Biochemist: The target is an HTH arsR-type domain-containing protein from Pseudomonadota: MADLFNTLSSGVRREIISLLKDKDLTAGEIADRLDVTKPTLSGHFNVLKSADLIIAERSGTTITYSLNTTVAEELLASLVGLLTSKEKDKG

The starting antibody Fv, numbered sequentially along each chain, is: VH: QVQLVQSGAEVKKPGSSVKVSCKASGYTFTEYRMNWVRQAPGQGLEWMGRVSPNDGSTDYAEKFKKRVTITADKSTSTAYMELSSLRSEDTAVYYCARLAPYYPDGNYWGQGTLVTVSS VL: EIVLTQSPDFQSVTPKEKVTITCSANSAVSYIYWYQQKPDQSPKLWVHGTSKLESGVPSRFSGSGSGTDFTLTINSLEAEDAATYYCHHRDMDYSTFGGGTKVEIK

Computed backbone of the complex, before any changes:
Amino acid sequence: MADLFNTLSSGVRREIISLLKDKDLTAGEIADRLDVTKPTLSGHFNVLKSADLIIAERSGTTITYSLNTTVAEELLASLVGLLTSKEKDKG
Amino acid sequence: QVQLVQSGAEVKKPGSSVKVSCKASGYTFTEYRMNWVRQAPGQGLEWMGRVSPNDGSTDYAEKFKKRVTITADKSTSTAYMELSSLRSEDTAVYYCARLAPYYPDGNYWGQGTLVTVSS
Amino acid sequence: EIVLTQSPDFQSVTPKEKVTITCSANSAVSYIYWYQQKPDQSPKLWVHGTSKLESGVPSRFSGSGSGTDFTLTINSLEAEDAATYYCHHRDMDYSTFGGGTKVEIK
């Protein structure tokens, strides 16, 4: 939960996820849409990859990013479970 | 706290050049691209180009590619747009803009610089 | 190169009535932005990602669309909504704005 909160605390990272929900994209395509510099994007990609929210696939000299929908769905399920509980730690 | 402050209005003759400055503050200048957008009186917004301040790389709209030079000075956190071979139709307000969709604030625009080109 | 065509160029609308602004791309785009600009002011980002309202944008605004056709809607026009609205798209090498739609109160 803390890792999820930190991972999603950045507006840039939330926008990366939003873009990848619609289509797989290269780093350059994401940079152009976000209008941030490539070194800045590398830092955000590292955080998202560490949380397993995005997947990098290399094809030749191009790296294409995709949303890891399994992890995204698991995180959503965890949040829904938290919000529907009377007490966080009670079973 | 992000601010983009542009240089003052200019009156130019046809055939001359203009260089407009945009001083950025309140953020790390090298993390975001800086765009230039102009608006002629009573007309719409027209993207001219952008610079990546970290390495100076640029992308220019085809319409302006032969006449525009966009630069960035990391040491002063200042972007510049120079338009050469000015014509009367270049009379416009010139904006610098950080267009990144930075939630929750969106993006930031300079106050605009009126450039008037007249004989 | 992507060209964005807005329609209409101008609308004069009775308060409380619905405003519809369209933006058509010459080829499919993933999403667009909408900007609001009032006279003598810099543009303001109003909607990003086609449908996501920026902070402080009233809920009477909505954005929708996909492919080549996008819409900005004001469900019940208020006096403060009188402005020019621009659609905007960013590509790998280029950025482009639509021609704008000026909305006035009748």
């Amino acid at each position: 939960m803390a890792d999820l909160f930190n991972t999603l605390s950045s507006g840039v990272r939330r926008e990366i996820i939003s873009l990848l929900k619609d289509k797989d994209l290269t780093a350059g395509e994401i940079a152009d849409r976000l209008d941030v510099t490539k070194p800045t994007l590398s830092g955000h990609f590292n955080v998202l990859k560490s949380a397993d929210l995005i997947i990098a696939e290399r094809s030749g000299t191009t790296i294409t990013y995709s949303l890891n929908t399994t992890v995204a769905e698991e995180l959503l399920a965890s949040l829904v479970g938290l919000l529907t509980s009377k007490e966080k730690d009670k079973g | 706290q992000v601010q983009l402050v542009q240089s003052g209005a200019e009156v130019k003759k046809p055939g001359s050049s203009v260089k407009v400055s945009c001083k950025a503050s309140g953020y790390t200048f090298t993390e975001y691209r800086m765009n230039w957008v102009r608006q002629a009186p009573g007309q719409g917004l027209e993207w001219m180009g952008r610079v990546s301040p970290n390495d100076g790389s640029t992308d220019y709209a085809e319409k302006f590619k032969k006449r525009v030079t966009i630069t960035a000075d990391k040491s002063t956190s200042t972007a510049y747009m120079e338009l050469s071979s000015l014509r009367s139709e270049d009379t416009a307000v010139y904006y610098c803009a950080r267009l990144a969709p930075y939630y929750p604030d969106g993006n930031y625009w300079g106050q605009g610089t009126l450039v008037t080109v007249s004989s | 190169e992507i060209v964005l065509t807005q329609s209409p160029d101008f609308q004069s609308v009775t308060p409380k009535e619905k405003v519809t602004i369209t933006c058509s791309a010459n080829s499919a785009v993933s999403y667009i932005y909408w900007y609001q600009q009032k006279p003598d002011q810099s543009p303001k980002l109003w909607v990003h990602g086609t449908s996501k309202l920026e902070s402080g944008v009233p809920s009477r605004f909505s954005g929708s669309g996909s492919g080549t056709d996008f819409t900005l809607t004001i469900n019940s026009l208020e006096a403060e909504d009188a402005a020019t609205y621009y659609c905007h798209h960013r590509d790998m090498d280029y950025s482009t704005f639509g021609g704008g739609t000026k909305v006035e109160i009748k």

Structural biologist: Every structure and outcome we discuss is computed rather than measured.

Biochemist: On the binder's light chain, L:Tyr31 rests against target Arg33. Is the interaction likely to be reinforced by L:Y31W?

Structural biologist: No, it is likely left as is, so we keep the parent sequence. Tryptophan reaches target Glu29 and Asp32 as well as Arg33, but L:His48 loses its hydrogen bond to target Glu15. The changes may cancel out.

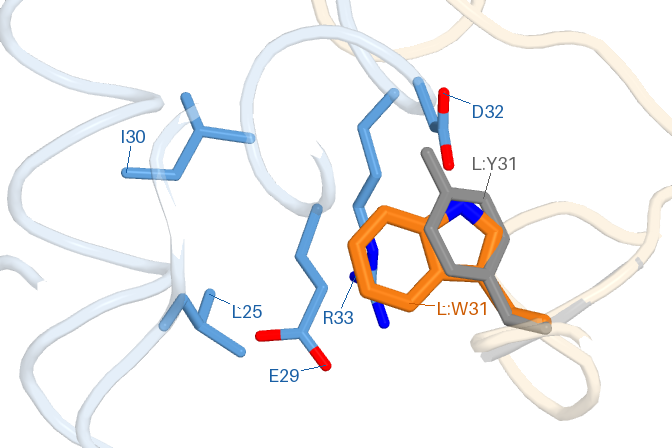
L:Y31W near target Glu29, Asp32 and Arg33, with the old side chain overlaid in gray, the new one orange and target residues blue. In every panel, a dashed line is a polar contact in that particular model; the text goes by what most predictions agree on, which may be fewer bonds.

Biochemist: On the heavy chain, H:Arg33 forms a salt bridge with target Asp32 and a backbone hydrogen bond with Asp35. Would H:R33E compromise the binder's hold?

Structural biologist: Yes, it is predicted to. No reliable pose emerges, but a negative charge beside those aspartates probably repels them.

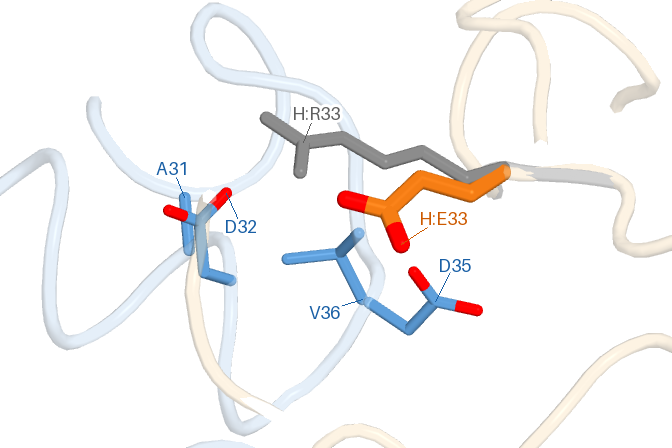
H:R33E overlaid on the parent pose beside target Asp32 and Asp35.

Biochemist: H:Tyr32 lies against target Val36. What does H:Y32Q do to affinity?

Structural biologist: Nothing meaningful; predicted affinity holds steady, and the parent sequence stays. Glutamine only grazes target Asp35, Val36 and Thr37, and hydrogen bonds from L:Tyr33 and L:His48 disappear. The aromatic ring seems dispensable.

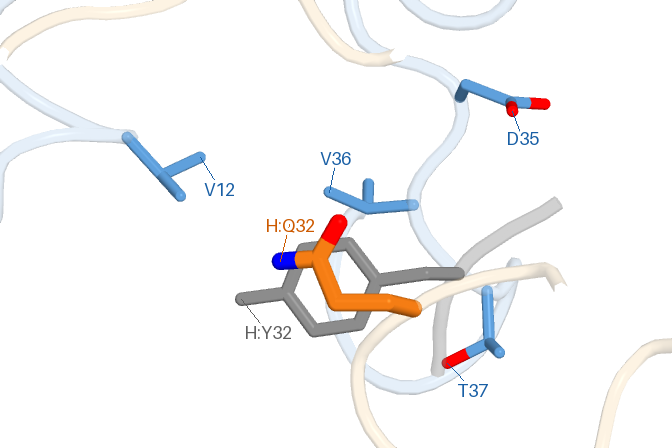
H:Y32Q with target Asp35, Val36 and Thr37.

Biochemist: H:Ala100 just brushes target Leu34 and Asp35. Would the H:A100P mutant bind better or worse than the parent sequence?

Structural biologist: Worse, by prediction. The pose is too uncertain for contacts to explain it, though proline may restrict the CDR-H3 backbone unfavorably.

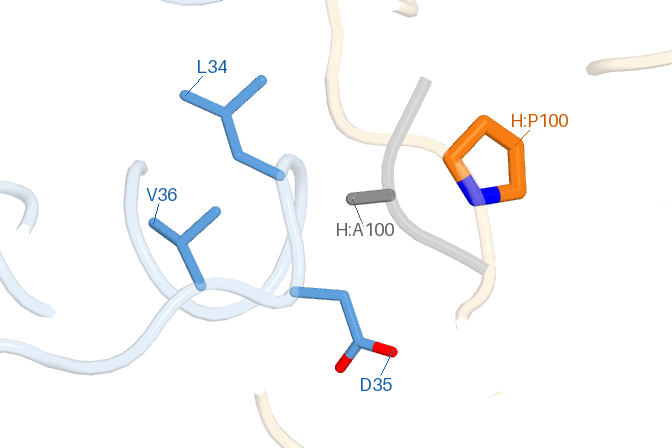
H:A100P overlaid on the parent pose near target Leu34, Asp35 and Val36.

Biochemist: H:Glu31 bonds backbone to backbone with target Thr37 and touches Thr40. Suppose H:E31D were present. Would this be a poorer binder?

Structural biologist: No, it is predicted to be about as good, and we keep glutamate. Aspartate adds a hydrogen bond to target Thr40 and preserves the backbone bond, which may matter more than side-chain length.

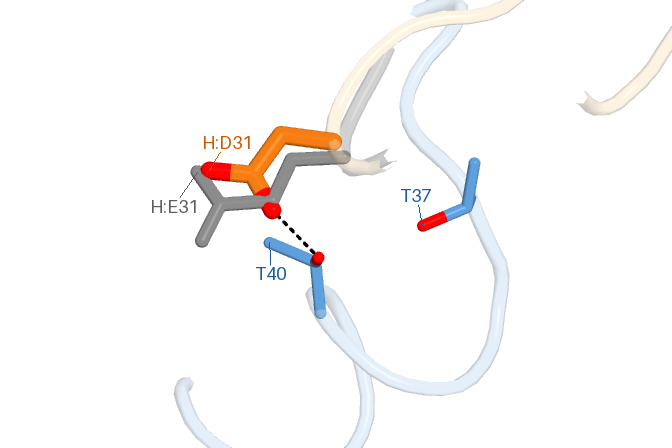
H:E31D with target Thr37 and Thr40.

Biochemist: H:Tyr32 touches target Val36, H:Arg50 pairs with target Asp35, and L:Tyr33 bonds to the backbone of target Arg33. What's the verdict on H:Y32H/H:R50S/L:Y33W?

Structural biologist: Unfavorable: weaker predicted binding, with no dependable pose. Losing the salt bridge is a plausible cause, but this mutant cannot separate the three mutations.

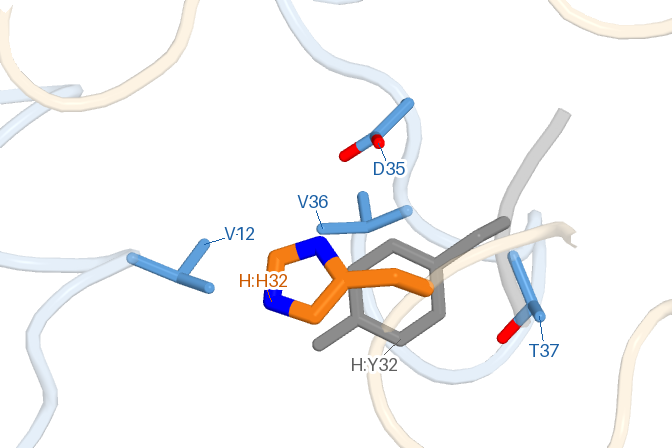
H:Y32H with target Asp35, Val36 and Thr37.

Biochemist: Back to H:Arg33, which engages target Asp32 and Asp35. Is the interaction likely to be reinforced by H:R33K?

Structural biologist: Yes, it is predicted to be reinforced, and this becomes the parent sequence. Lysine keeps the backbone bond to target Asp35 and nestles against Asp35 and Val36, although the Asp32 salt bridge and the L:His48 hydrogen bond drop out. A slimmer positive side chain may fit this target loop better.

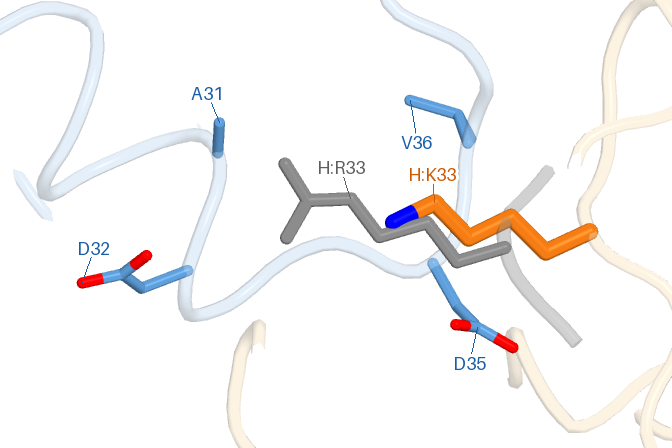
H:R33K with target Asp32, Asp35 and Val36.

Biochemist: Here H:Tyr32, L:Arg90 and L:Met92 contact target Val36, Asp35 and Asp32, respectively. Would H:Y32T/L:R90I/L:M92N compromise the hold?

Structural biologist: Unlikely; the hold is predicted to tighten, and all three join the parent sequence. H:Thr32 only skims the target loop. L:Ile90 lies against target Arg33 and Asp35, while L:Asn92 touches target Glu29 and hydrogen-bonds to Arg33. H:Arg50 also gains a bond to the backbone of target Asp32. Removing a positive charge near target Arg33 and supplying a polar partner may help, but no single mutation can take the credit.

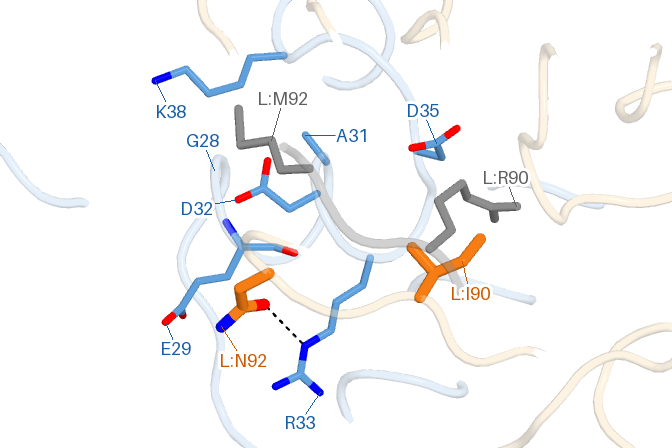
L:R90I/L:M92N with target Glu29, Asp32, Arg33 and Asp35.

Biochemist: H:Asn54, in CDR-H2, sits against target Thr37 and Pro39. What does H:N54R do to affinity?

Structural biologist: It lowers predicted affinity sharply. Arginine touches only target Pro39, and H:Glu31 loses a hydrogen bond from its backbone to target Thr37. The long, charged side chain may unsettle the fit around that threonine.

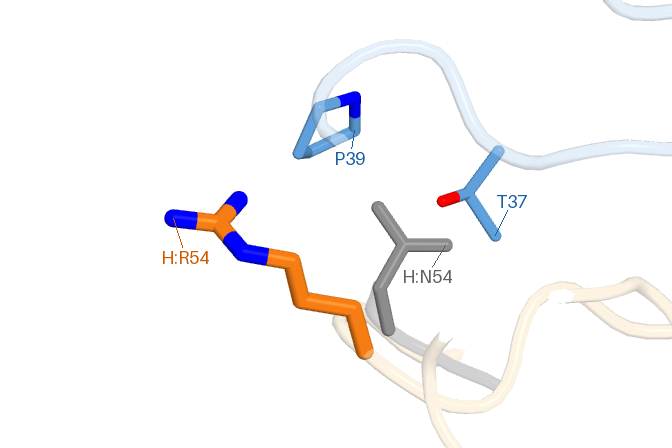
H:N54R with target Thr37 and Pro39.

Biochemist: At that same contact with target Thr37 and Pro39, would H:N54L bind better or worse than the parent sequence?

Structural biologist: Worse, according to the prediction. Leucine touches both residues, so the contacts alone don't explain it. Taken with arginine, it suggests a preference for a compact, neutral, polar side chain.

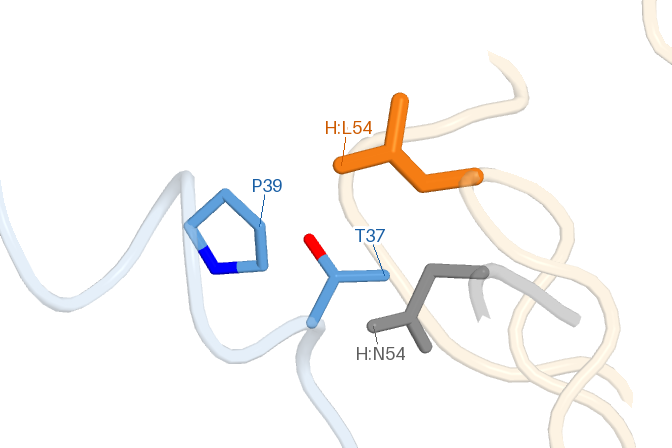
H:N54L with target Thr37 and Pro39.

Biochemist: H:Tyr102 now touches target Glu15, L:Tyr31 meets target Glu15 and Leu19, and L:Asn92 engages target Glu29 and Arg33. Suppose H:Y102D/L:Y31D/L:N92M were present. Would the binder be poorer?

Structural biologist: Yes, it is predicted to be far poorer, with no trustworthy pose. The new aspartates could repel target Glu15, and methionine cannot replace asparagine's side-chain hydrogen bonding, but their individual effects are unresolved.

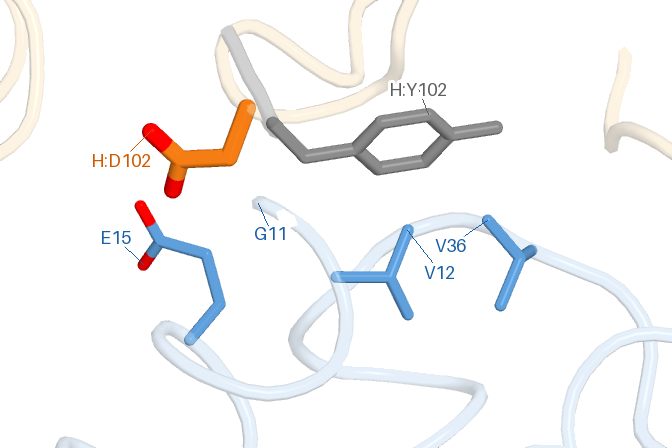
H:Y102D overlaid on the parent pose near target Val12, Glu15 and Val36.

Biochemist: H:Lys33 now has a salt bridge to target Asp32 alongside its Asp35 and Val36 contacts. L:Tyr31 bonds to target Glu15, and L:Asn92 to target Arg33. What's the verdict on H:K33R/L:Y31W/L:N92S?

Structural biologist: Unfavorable: much weaker predicted binding. Arginine pairs with target Asp35 instead, tryptophan leans on target Leu19 and Arg33, and serine scarcely reaches target Asp32. H:Arg50 loses its bond to that aspartate's backbone. Disruption around target Asp32 and Arg33 may be responsible, though the mutations are confounded.

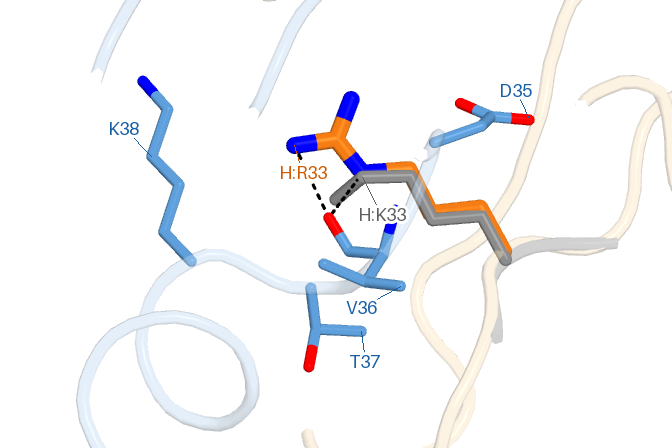
H:K33R near target Asp35, Val36 and Thr37, with the parent overlaid on the mutant pose.

Biochemist: The backbone of H:Glu31 bonds to target Thr37 and Thr40, H:Ser52 grazes target Thr37, and the framework residue L:His48 has no consistent target contact. Is the interaction likely to be reinforced by H:E31D/H:S52Y/L:H48Y?

Structural biologist: No, it is predicted to be severely undermined, and the pose is unresolved. H:E31D alone makes little difference in the starting sequence, so suspicion falls on the bulky tyrosines. Either could crowd the interface, but neither is isolated here.

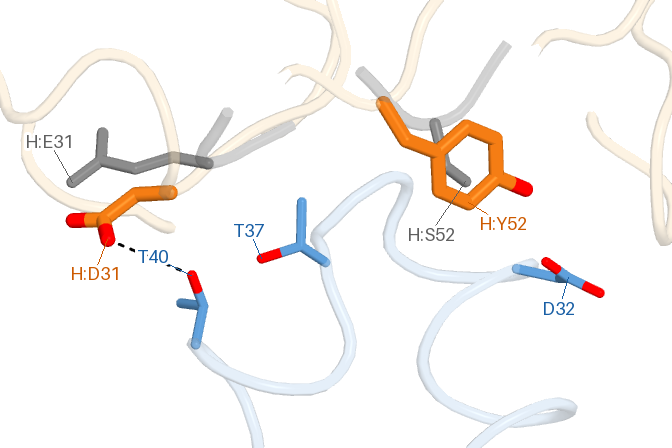
H:E31D/H:S52Y with target Asp32, Thr37 and Thr40.

Biochemist: And if only H:Lys33 changes, with its contacts to target Asp32, Asp35 and Val36? Would H:K33R compromise the hold?

Structural biologist: Yes, the hold is expected to weaken greatly. Arginine again switches the salt bridge to target Asp35, H:Arg50 again loses its bond to the target backbone, and L:Ile90 leaves target Arg33. Contacts gained elsewhere apparently don't compensate. Since the charge is unchanged, arginine's broader tip probably rearranges this network.

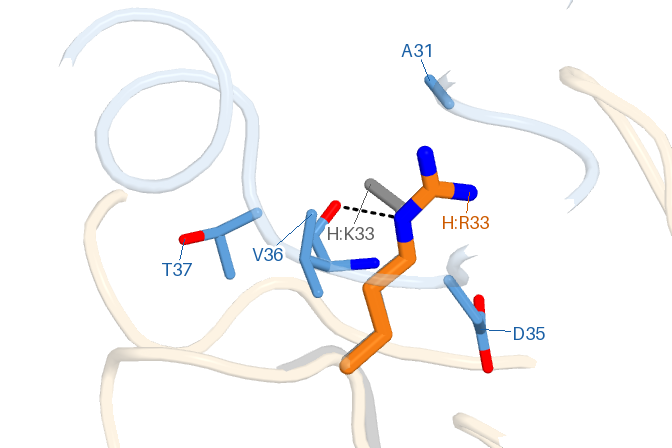
H:K33R near target Ala31, Asp35 and Val36, with the parent overlaid on the mutant pose.

Biochemist: L:Tyr31, in CDR-L1, hydrogen-bonds to target Glu15 and rests on Leu19. What does L:Y31S do to affinity?

Structural biologist: It raises predicted affinity, and serine enters the parent sequence. It makes no persistent contact with the target, so the contacts don't account for the gain. A smaller side chain may leave neighboring loops more room to settle.

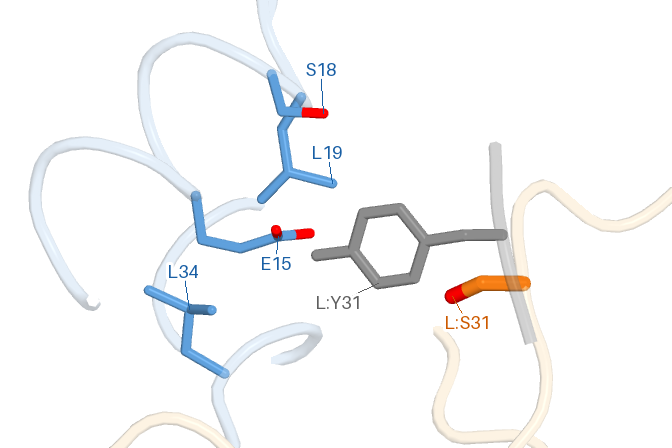
L:Y31S with target Glu15, Ser18, Leu19 and Leu34.

Biochemist: H:Arg50 now forms salt bridges with target Asp32 and Asp35 and bonds to the Asp32 backbone. Would H:R50D bind better or worse than the parent sequence?

Structural biologist: Far worse, by prediction, with no reliable pose. Reversing the charge probably trades both salt bridges for repulsion.

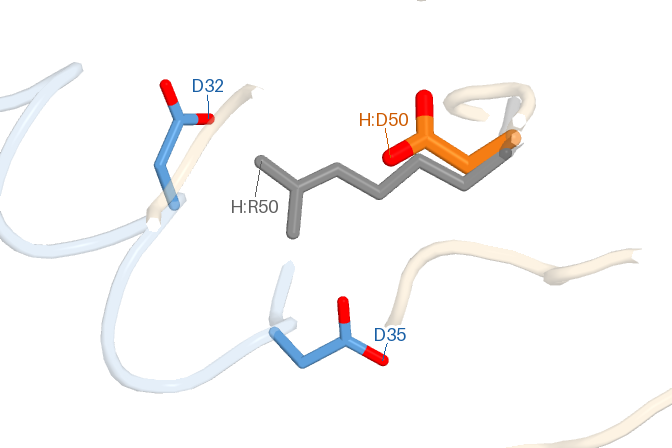
H:R50D overlaid on the parent pose beside target Asp32 and Asp35.

Biochemist: H:Tyr102, in CDR-H3, lies against target Glu15 and Leu34. Suppose H:Y102S were present. Would this be a poorer binder?

Structural biologist: Yes, it is predicted to be much poorer. Serine still touches target Glu15 and adds a backbone bond to Val12, but it misses Leu34, and H:Lys33 no longer presses against target Asp32. The ring likely supplies packing that a hydrogen bond cannot replace.

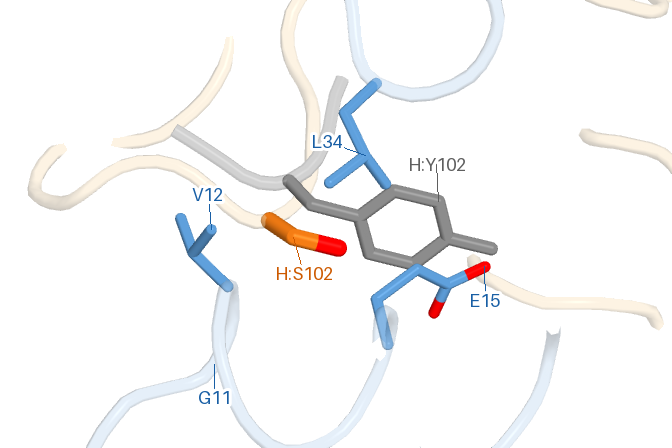
H:Y102S with target Val12, Glu15 and Leu34.

Biochemist: Which sequence comes out best overall?

Structural biologist: The one carrying H:Y32T/H:R33K/L:Y31S/L:R90I/L:M92N. It is predicted to bind far better than the start, with moderate confidence in the modelled interface. Its sequence is: VH: QVQLVQSGAEVKKPGSSVKVSCKASGYTFTETKMNWVRQAPGQGLEWMGRVSPNDGSTDYAEKFKKRVTITADKSTSTAYMELSSLRSEDTAVYYCARLAPYYPDGNYWGQGTLVTVSS VL: EIVLTQSPDFQSVTPKEKVTITCSANSAVSSIYWYQQKPDQSPKLWVHGTSKLESGVPSRFSGSGSGTDFTLTINSLEAEDAATYYCHHIDNDYSTFGGGTKVEIK

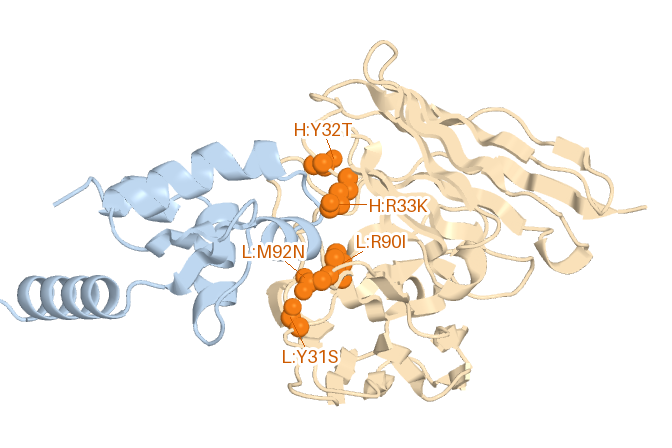
The final complex, with the target pale blue, the binder pale orange and the side chains that differ from the start as orange spheres.

Biochemist: So what does this target want from a binder?

Structural biologist: The predictions favor positive charge facing target Asp32 and Asp35, supplied by H:Arg50 and H:Lys33, where lysine outperforms arginine. CDR-H1 follows the target loop through backbone bonds from H:Thr30, H:Glu31 and H:Lys33, while H:Asn35 bonds to target Asp35. The compact, polar H:Asn54 suits target Thr37 and Pro39, and the aromatic H:Tyr102 covers target Glu15 and Leu34.

Around target Arg33, the favored design offers nonpolar packing from L:Ile90, a salt bridge from L:Asp91 and a hydrogen bond from L:Asn92, though their separate contributions are unknown. The small L:Ser31 is preferred to tyrosine, and H:32 needs no ring.

The predictions argue against acidic residues at H:33 or H:50, arginine or leucine at H:54, proline at H:100, and shrinking H:Tyr102 to serine.